# Fitting a three-helix minibinder to ClpB

The starting design is an 85-residue, three-helix minibinder against ClpB from Pseudomonadota. Helix 1 lies along a helix near the end of the target sequence, helix 2 mainly faces one near its beginning, and helix 3 reaches both.

Target: MRYDKLTAKFQQALAEAQSLALVADSSYLEAGFVLKALLDDQNSGAAALLAHAGVNVPQVKQRLQQHLNSLPKVSGQGGEILPSRELQAVLNLMDKAATKRGDAYIASELFLLALVQQNDAAGKILKEAGATEQNINAAIDAVRGGQNVNDANAEDQRDALKKYTLDLTQRARDGKLDPVIGRDDEIRRAIQVLQRRTKTTPC

Starting design: SSEELAALLEQLEDIMDEMEEYVEEHPGSLDDEFIAQPREFFDIIEKMMAKASSEELKKELHSAGGEYMMALMQRRAQLRRELAQ

This is the structural model for those sequences.
């Protein structure tokens, strides 16, 4: 999977899921760890999306934790953690769904859509709690407000009533308000720092 | 504003220092603080992306942030493996 096709919010979820899998001594990065990371982050919007769809989110959280606690453990195997075959299938379905919707970036709500199409434990947990492909699609459409995911930070911008109203008002006023703001020197510096530390991080 | 971006850059370097320190000095200890550090990191990245003047620069920052986090997580996994020896 091309990592830079993912929204920043979903990259975050994958990083947190890897940490959860390591704490659990799991051999693989299972789809359930990604779901837990999304639900544990109150700012991700995943729990709200599921609740909007009519899903029993407390039931999902409880059964998901029981499932994750039951996974096989591999002590002393810190090494590289690879996606399970089930997670790989979910990621491929997300890519297909994003392409079909005309999204430039793969957003975390498509993970929920892909997972509900699966017959693995995490997919069954969602379905037993009331998730269907239909109600998840409807919830996605509601969250997006009719827009495709054309921006890697689109999920962070989804306080739609607040950000939509503020964005329209502020952009009309703030056009090219200050050329210094548009120089992006600090952003170029951030890129440089990130790239340097990526290269100097021992593997 | 330029002032806000400078503050975000400082926050970015601070969280990177914290995550790198945690990985190097506590590779066998995983707690809620460590699990939550990626949230702060990506929150800063997203705020800086929202202020980028060009789509190209936004894409570069997004890619650089993702590659950094992936490399950091791989480093942690390597250090945990070495502790098992």
């Amino acid at each position: 999977m091309r990592y830079d096709k993912l929204t920043a919010k979903f990259q975050q979820a994958l990083a947190e899921a890897q940490s959860l899998a390591l704490v659990a001594d799991s051999s693989y990065l299972e789809a359930g760890f990604v779901l837990k990371a999304l639900l544990d982050d109150q700012n991700s919007g995943a729990a709200a999306l599921l609740a909007h769809a009519g899903v029993n989110v407390p039931q999902v959280k409880q059964r998901l934790q029981q499932h994750l606690n039951s996974l096989p453990k591999v002590s002393g195997q810190g090494g590289e953690i690879l996606p399970s075959r089930e997670l790989q299938a979910v990621l491929n379905l997300m890519d297909k769904a994003a392409t079909k919707r005309g999204d430039a970036y793969i957003a975390s709500e498509l993970f929920l859509l892909a997972l509900v199409q699966q017959n693995d434990a995490a997919g069954k947990i969602l379905k037993e709690a009331g998730a269907t492909e239909q109600n998840i699609n409807a919830a996605i459409d509601a969250v997006r407000g009719g827009q495709n995911v054309n921006d890697a930070n689109a999920e962070d911008q989804r306080d739609a009533l607040k950000k939509y109203t503020l964005d329209l008002t502020q952009r009309a006023r703030d056009g090219k308000l200050d050329p210094v703001i548009g120089r992006d020197d600090e952003i170029r510096r951030a890129i440089q720092v990130l790239q340097r530390r990526t290269k100097t991080t021992p593997c | 504003s330029s002032e806000e971006l400078a503050a975000l850059l400082e926050q970015l370097e601070d969280i990177m220092d914290e995550m790198e320190e945690y990985v190097e000095e506590h590779p066998g200890s995983l707690d809620d603080e460590f699990i939550a550090q990626p949230r702060e990191f990506f929150d800063i990245i997203e705020k800086m992306m929202a202020k980028a003047s060009s789509e190209e620069l936004k894409k570069e920052l997004h890619s650089a942030g993702g590659e950094y986090m992936m490399a950091l997580m791989q480093r942690r996994a390597q250090l945990r493996r070495e502790l098992a020896q």

All structures and outcomes here are computed predictions, untested by experiment. Each round mutates the template, meaning the best design so far. Mutated residues belong to the binder, and their contact partners to ClpB.

## Around ClpB's early helix

Round 1 examines glutamate 46 to methionine, histidine 62 to asparagine and methionine 73 to leucine. Glu46 touches Ala8, Asn153 and Asp156, His62 hydrogen-bonds to Leu6's backbone, and Met73 meets Gln18. Predicted binding is enhanced, and this becomes the template.

Met46 rests on Ala8 and Lys9, Asn62 bonds to the backbones of Leu6 and Ala8, and Leu73 adds Ala15. Relieving charge repulsion with Asp156 plausibly helps, though no mutation is isolated.

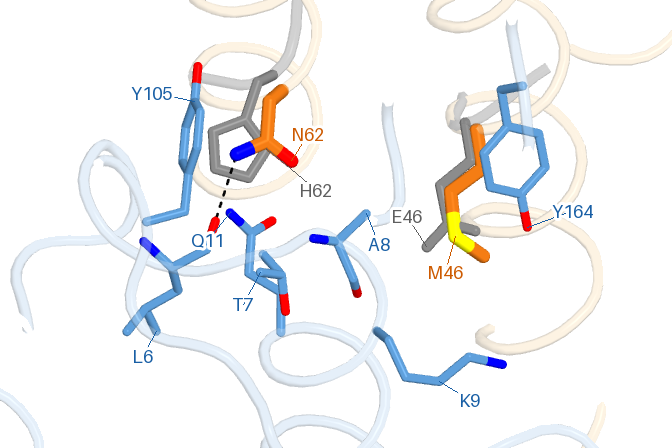
Histidine 62 to asparagine and glutamate 46 to methionine, old side chains gray and new orange, with ClpB's Leu6, Ala8 and Lys9 blue. Each close-up shows one of several predicted models, with close polar atoms joined by dashes; a bond that most other predictions lack is treated as absent in the text.

Round 2 changes leucine 30 to glycine, asparagine 62 to histidine and leucine 73 to methionine. Leu30 covers Leu22 and Val23, while the others sit as just described. This yields a binder predicted to grip far less firmly, with no reliable placement. Losing the loop's hydrophobic side chain may compound the two reversions.

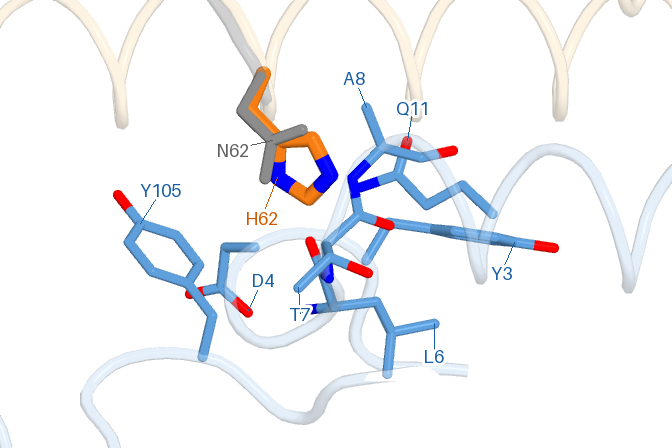
Asparagine 62 to histidine, overlaid on the template's pose near ClpB's Leu6 and Ala8.

## Between ClpB's Arg197 and Gln11

Round 3 tries methionine 16 to isoleucine, glutamate 55 to lysine and alanine 77 to glycine. Met16 spans Val193, Leu194 and Arg197, Glu55 has no steady partner, and Ala77 touches Gly79. The variant is expected to gain affinity and becomes the template.

Ile16 keeps only Arg197, Lys55 grazes Asn150, and Gly77 hydrogen-bonds to Gly79, backbone to backbone. Glycine may permit a closer approach, and lysine may suit the acidic neighborhood.

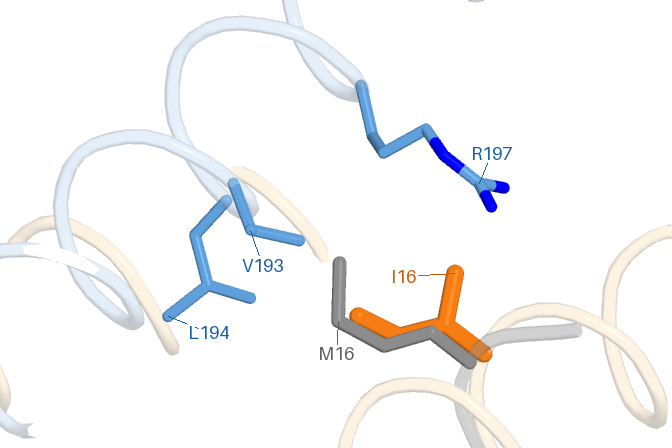
Methionine 16 to isoleucine beside ClpB's Val193, Leu194 and Arg197.

Round 4 assesses proline 38 to glutamine, phenylalanine 42 to tyrosine and glycine 65 to alanine. Pro38 brushes Gln12 and Ala15, Phe42 lies against Gln11 and Gln12, and Gly65 grazes Gln11 and Leu194. Modelled binding is stronger, and all three carry forward.

Gln38 hydrogen-bonds to Ser19 and Ala15's backbone, Tyr42 keeps its packing and bonds to Gln11, and Ala65 adds no contact. The polar bonds probably contribute, and replacing proline and glycine may steady the helices.

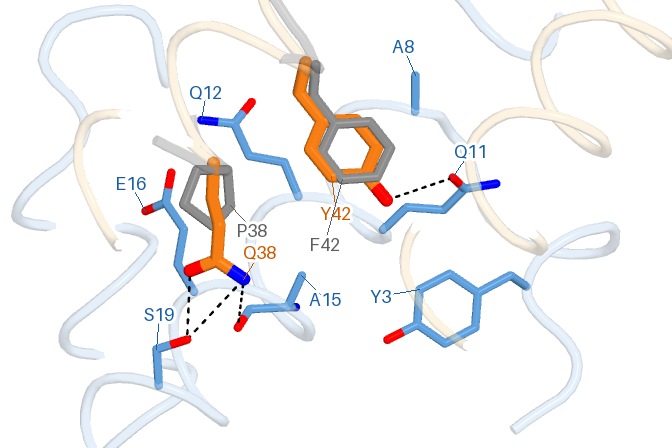
Phenylalanine 42 to tyrosine and proline 38 to glutamine beside ClpB's Gln11, Ala15 and Ser19.

Round 5 examines alanine 6 to glutamate, lysine 59 to glutamate and glycine 66 to methionine. Ala6 skims Glu186, Lys59 skims Tyr105, and Gly66's backbone bonds to Gln11. Predicted binding is greatly diminished, leaving no dependable pose. Methionine may not fit where glycine approaches so closely.

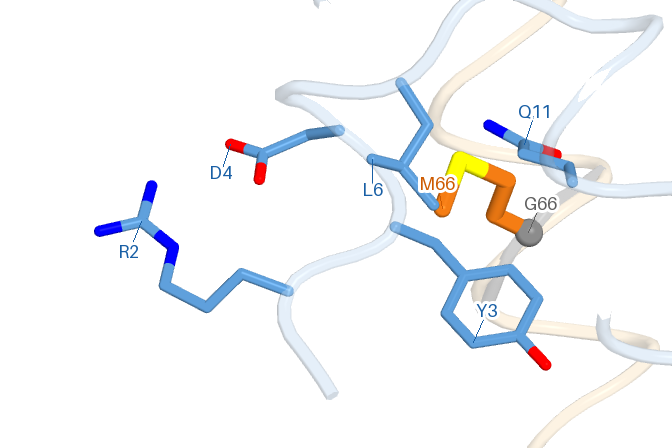
Glycine 66 to methionine, overlaid on the template's pose near ClpB's Tyr3 and Gln11.

## From ClpB's Asp156 to Ala190

Round 6 changes glutamine 38 to glutamate, methionine 46 to serine and glutamine 78 to glutamate. Gln38 bonds to Ala15 and Ser19, Met46 now spans Ala8, Lys9, Asn153 and Asp156, and Gln78 bonds to Cys203's backbone. The computed grip is about as firm, so the template stays.

Glu38 retains the Ser19 bond, Ser46 bonds to Asp156, and Glu78 only grazes Pro202 and Cys203. The new hydrogen bond may offset lost contacts.

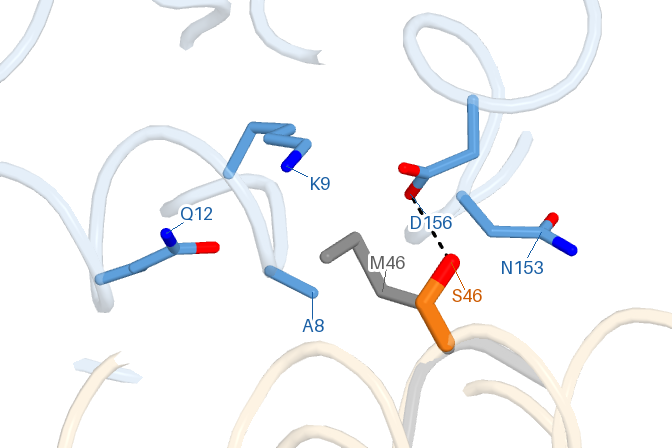
Methionine 46 to serine beside ClpB's Ala8, Asn153 and Asp156.

Round 7 tries leucine 12 to phenylalanine, methionine 49 to serine and lysine 55 to asparagine. Leu12 touches Ala190, Met49 covers Ala8 and Asn153, and Lys55 brushes Asn150 and Asp151. The variant is predicted to lose much affinity.

Phe12 adds Leu194, Ser49 bonds to Asn153, and Asn55 stays peripheral, while the binder's Tyr42 loses its Gln11 bond. Lost methionine packing or aromatic crowding could be responsible.

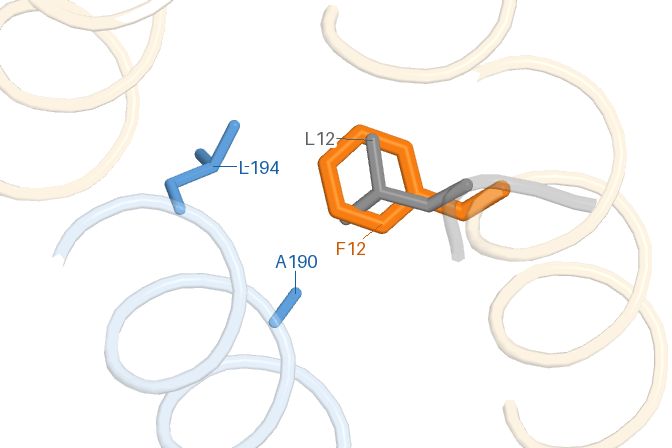
Leucine 12 to phenylalanine beside ClpB's Ala190 and Leu194.

## The polar and hydrophobic faces

Round 8 assesses tyrosine 42 to glutamine, lysine 51 to isoleucine and arginine 81 to glutamate. Tyr42 engages Gln11 and Gln12, Lys51's backbone bonds to Arg183, and Arg81 touches Gly79. Modelled binding is far weaker, with no settled placement. Glutamine can hydrogen-bond but probably cannot replace the ring's packing.

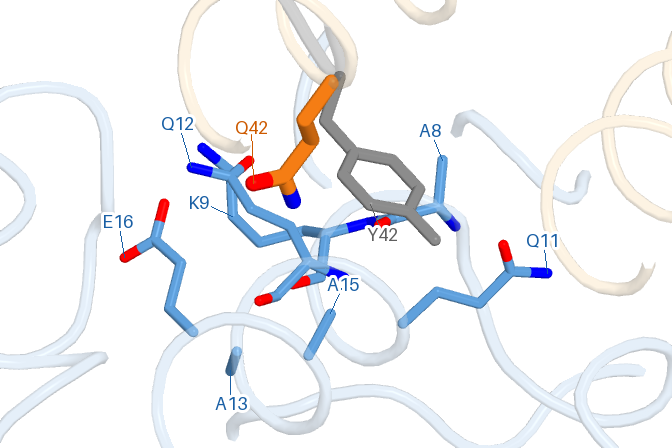
Tyrosine 42 to glutamine, overlaid on the template's pose near ClpB's Gln11 and Gln12.

Round 9 examines leucine 9 to lysine, leucine 57 to phenylalanine and lysine 58 to methionine. Leu9 meets Arg189 and Ala190, Leu57 meets Asp184 and Ile187, and Lys58 forms a salt bridge with Asp151. Predicted binding is sharply diminished and the pose uncertain. Putting positive charge beside Arg189 and removing the salt bridge are both plausible costs.

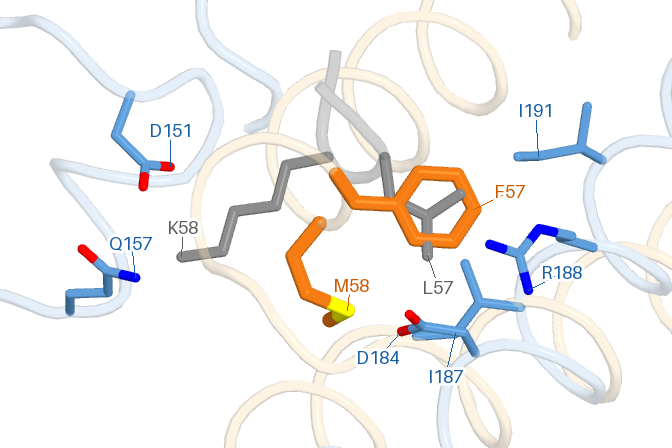
Leucine 57 to phenylalanine and lysine 58 to methionine, overlaid on the template's pose near ClpB's Asp151 and Ile187.

Round 10 changes glutamine 38 to tryptophan, tyrosine 42 to histidine and arginine 75 to leucine. Gln38 and Tyr42 bond to ClpB's early helix, and Arg75 lies on Thr201 and Pro202. This yields a far looser computed grip, without a trustworthy pose. Tryptophan may be too bulky for glutamine's site.

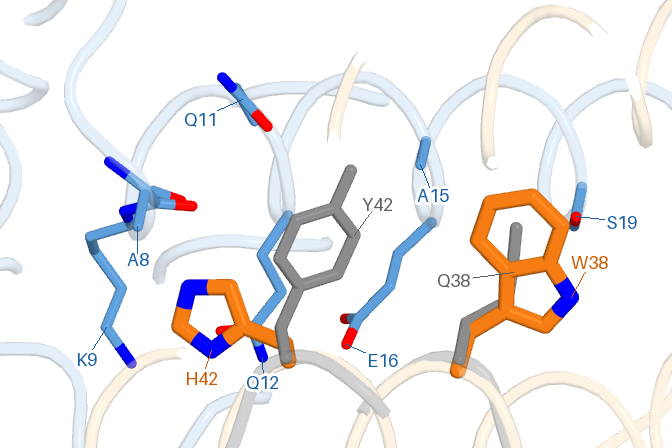
Tyrosine 42 to histidine and glutamine 38 to tryptophan, overlaid on the template's pose near ClpB's Gln11 and Ser19.

Round 11 tries methionine 48 to isoleucine, glutamate 60 to glycine and methionine 70 to valine. Met48 touches Ala190, Glu60 grazes Ile191, and Met70 lacks a steady partner. The variant is expected to lose affinity heavily.

The replacements keep similar contacts, which explains little, though the binder's Leu9, Leu30 and Met46 lose some packing. Glycine and beta-branched residues may destabilize the helices.

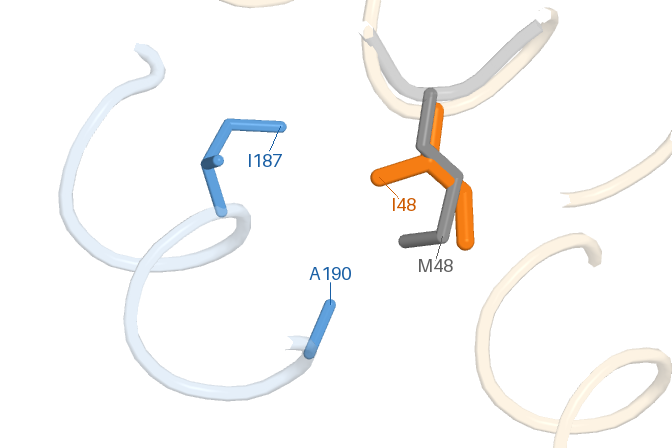
Methionine 48 to isoleucine near ClpB's Ile187 and Ala190, with the template overlaid on the variant's pose.

Round 12 assesses tyrosine 42 to tryptophan, lysine 58 to alanine and glutamine 74 to alanine. Tyr42 bonds to Gln11, Lys58 pairs with Asp151, and Gln74 skims Glu80 and Cys203. Predicted binding is weaker than the template's.

Trp42 adds Ala8 packing but lacks the hydrogen bond, Ala58 loses Asp151, and Ala74 still skims Glu80. Extra packing apparently cannot repay the lost polar interactions.

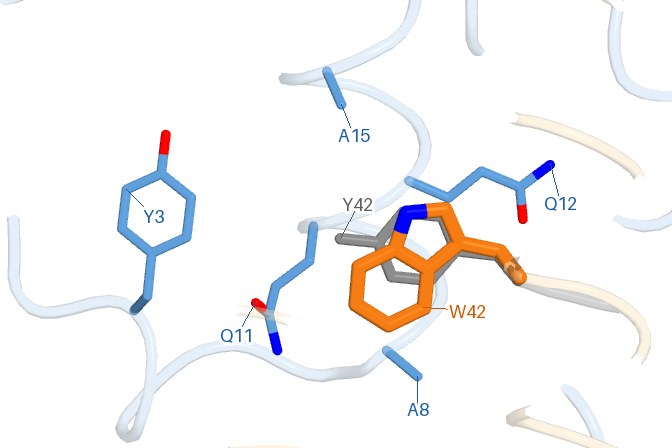
Tyrosine 42 to tryptophan beside ClpB's Ala8, Gln11 and Gln12.

Round 13 examines tyrosine 42 to histidine, leucine 57 to serine and leucine 73 to glutamine. Tyr42 covers Gln11 and Gln12, Leu57 covers Asp184 and Ile187, and Leu73 covers Ala15 and Gln18. Modelled binding is severely diminished, with no clear pose, perhaps because hydrophobic surface shrinks against both target helices.

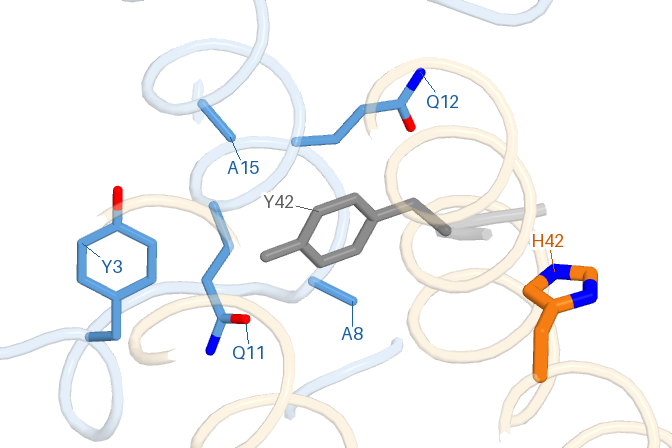
Tyrosine 42 to histidine, overlaid on the template's pose near ClpB's Gln11 and Gln12.

## Along the binder's helix 2 and the following loop

Round 14 changes methionine 46 to phenylalanine, alanine 52 to leucine and lysine 59 to arginine. Met46 lies by Ala8 and Asp156, Ala52 brushes Ile187, and Lys59 brushes Tyr105. The resulting binder is predicted to grip far less firmly.

The pose shifts, putting Phe46 on Ile187 and leaving Leu52 and Arg59 without steady partners. The added bulk may not fit the original arrangement.

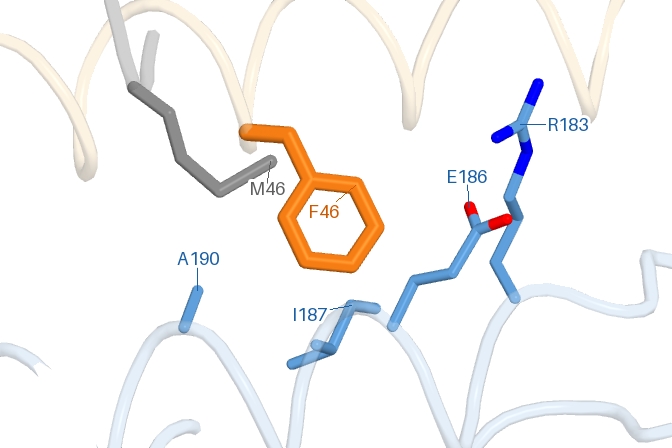
Methionine 46 to phenylalanine near ClpB's Ile187, with the template overlaid on the variant's pose.

Round 15 tries glutamine 38 to phenylalanine, aspartate 43 to asparagine and arginine 75 to glutamate. Gln38 bonds to Ala15 and Ser19, Asp43 grazes ClpB's Asn43, and Arg75 meets Thr201 and Pro202. The variant is expected to lose much affinity and cannot be placed reliably. Phenylalanine's inability to make glutamine's hydrogen bonds may contribute.

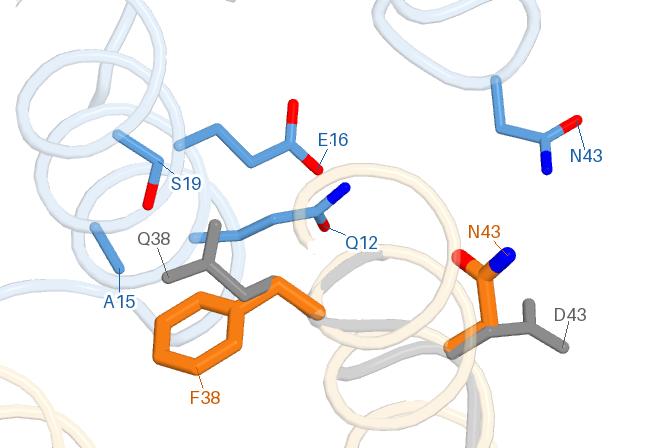
Glutamine 38 to phenylalanine and aspartate 43 to asparagine, overlaid on the template's pose near ClpB's Ser19 and Asn43.

Round 16 assesses leucine 5 to isoleucine, glutamine 38 to isoleucine and alanine 84 to isoleucine. Leu5 rests on Arg183, Glu186 and Ile187, Gln38 bonds as before, and Ala84 skims Gly76 and Gly78. Computed binding is much weaker and the pose unresolved. Losing polarity at position 38 is again a suspect, though never tested alone.

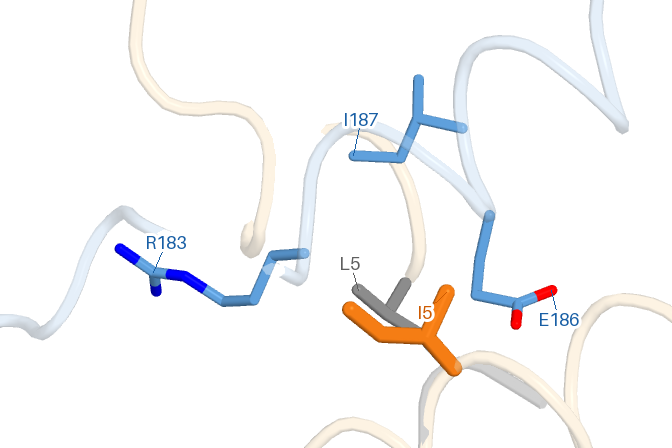
Leucine 5 to isoleucine, overlaid on the template's pose near ClpB's Arg183, Glu186 and Ile187.

Round 17 examines leucine 5 to arginine, serine 53 to histidine and glycine 66 to tryptophan. Leu5 sits against Arg183, Ser53 hydrogen-bonds to Asp184, and Gly66 bonds to Gln11. Predicted binding is greatly diminished, with no credible placement. Repulsion from Arg183 and crowding at both formerly small positions are likely explanations.

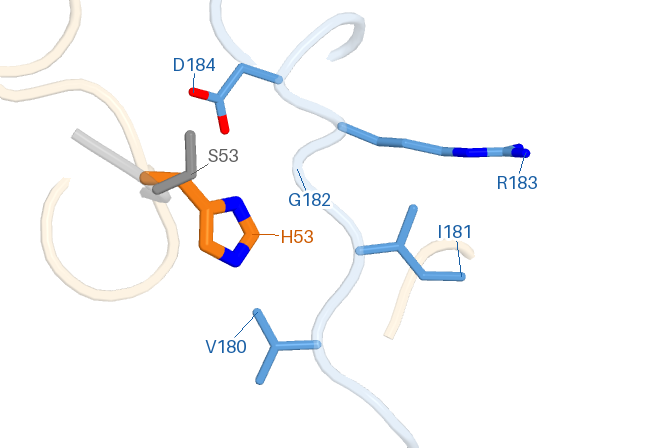
Serine 53 to histidine beside ClpB's Val180 and Asp184.

## What ClpB wants from a binder

The best design is the round 4 template, which combines the mutations of rounds 1, 3 and 4 and is predicted to bind far better than the start.

Final design: SSEELAALLEQLEDIIDEMEEYVEEHPGSLDDEFIAQQREFYDIIMKMMAKASSKELKKELNSAAGEYMMALLQRRGQLRRELAQ

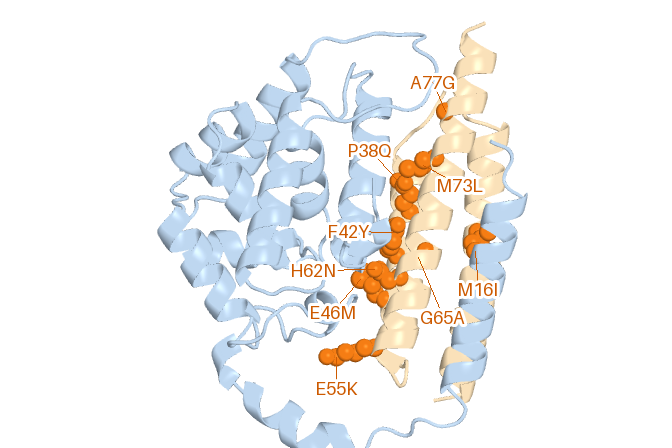
The final complex, with ClpB pale blue, the binder pale orange and side chains differing from the start as orange spheres.

Because mutations came in groups, individual preferences remain inferences. Against ClpB's late helix, the predictions favor hydrophobic binder residues such as Leu5, Leu9, Leu12, Met48 and Leu57, bordered by Asp17 and Glu20 pairing with the target's Arg197. Against the early helix, they favor hydrogen-bonding side chains at 38 and 62, tyrosine at 42, and leucines at 30 and 73. Binder position 46 appears to accept methionine or serine, and Lys58 complements the target's Asp151.

The predictions also favor keeping the binder's Ser53, Gly66 and Gly77 small, and avoiding hydrophobic residues at 38, phenylalanine at 46 and positive charges at 5 and 9, which face ClpB's arginines.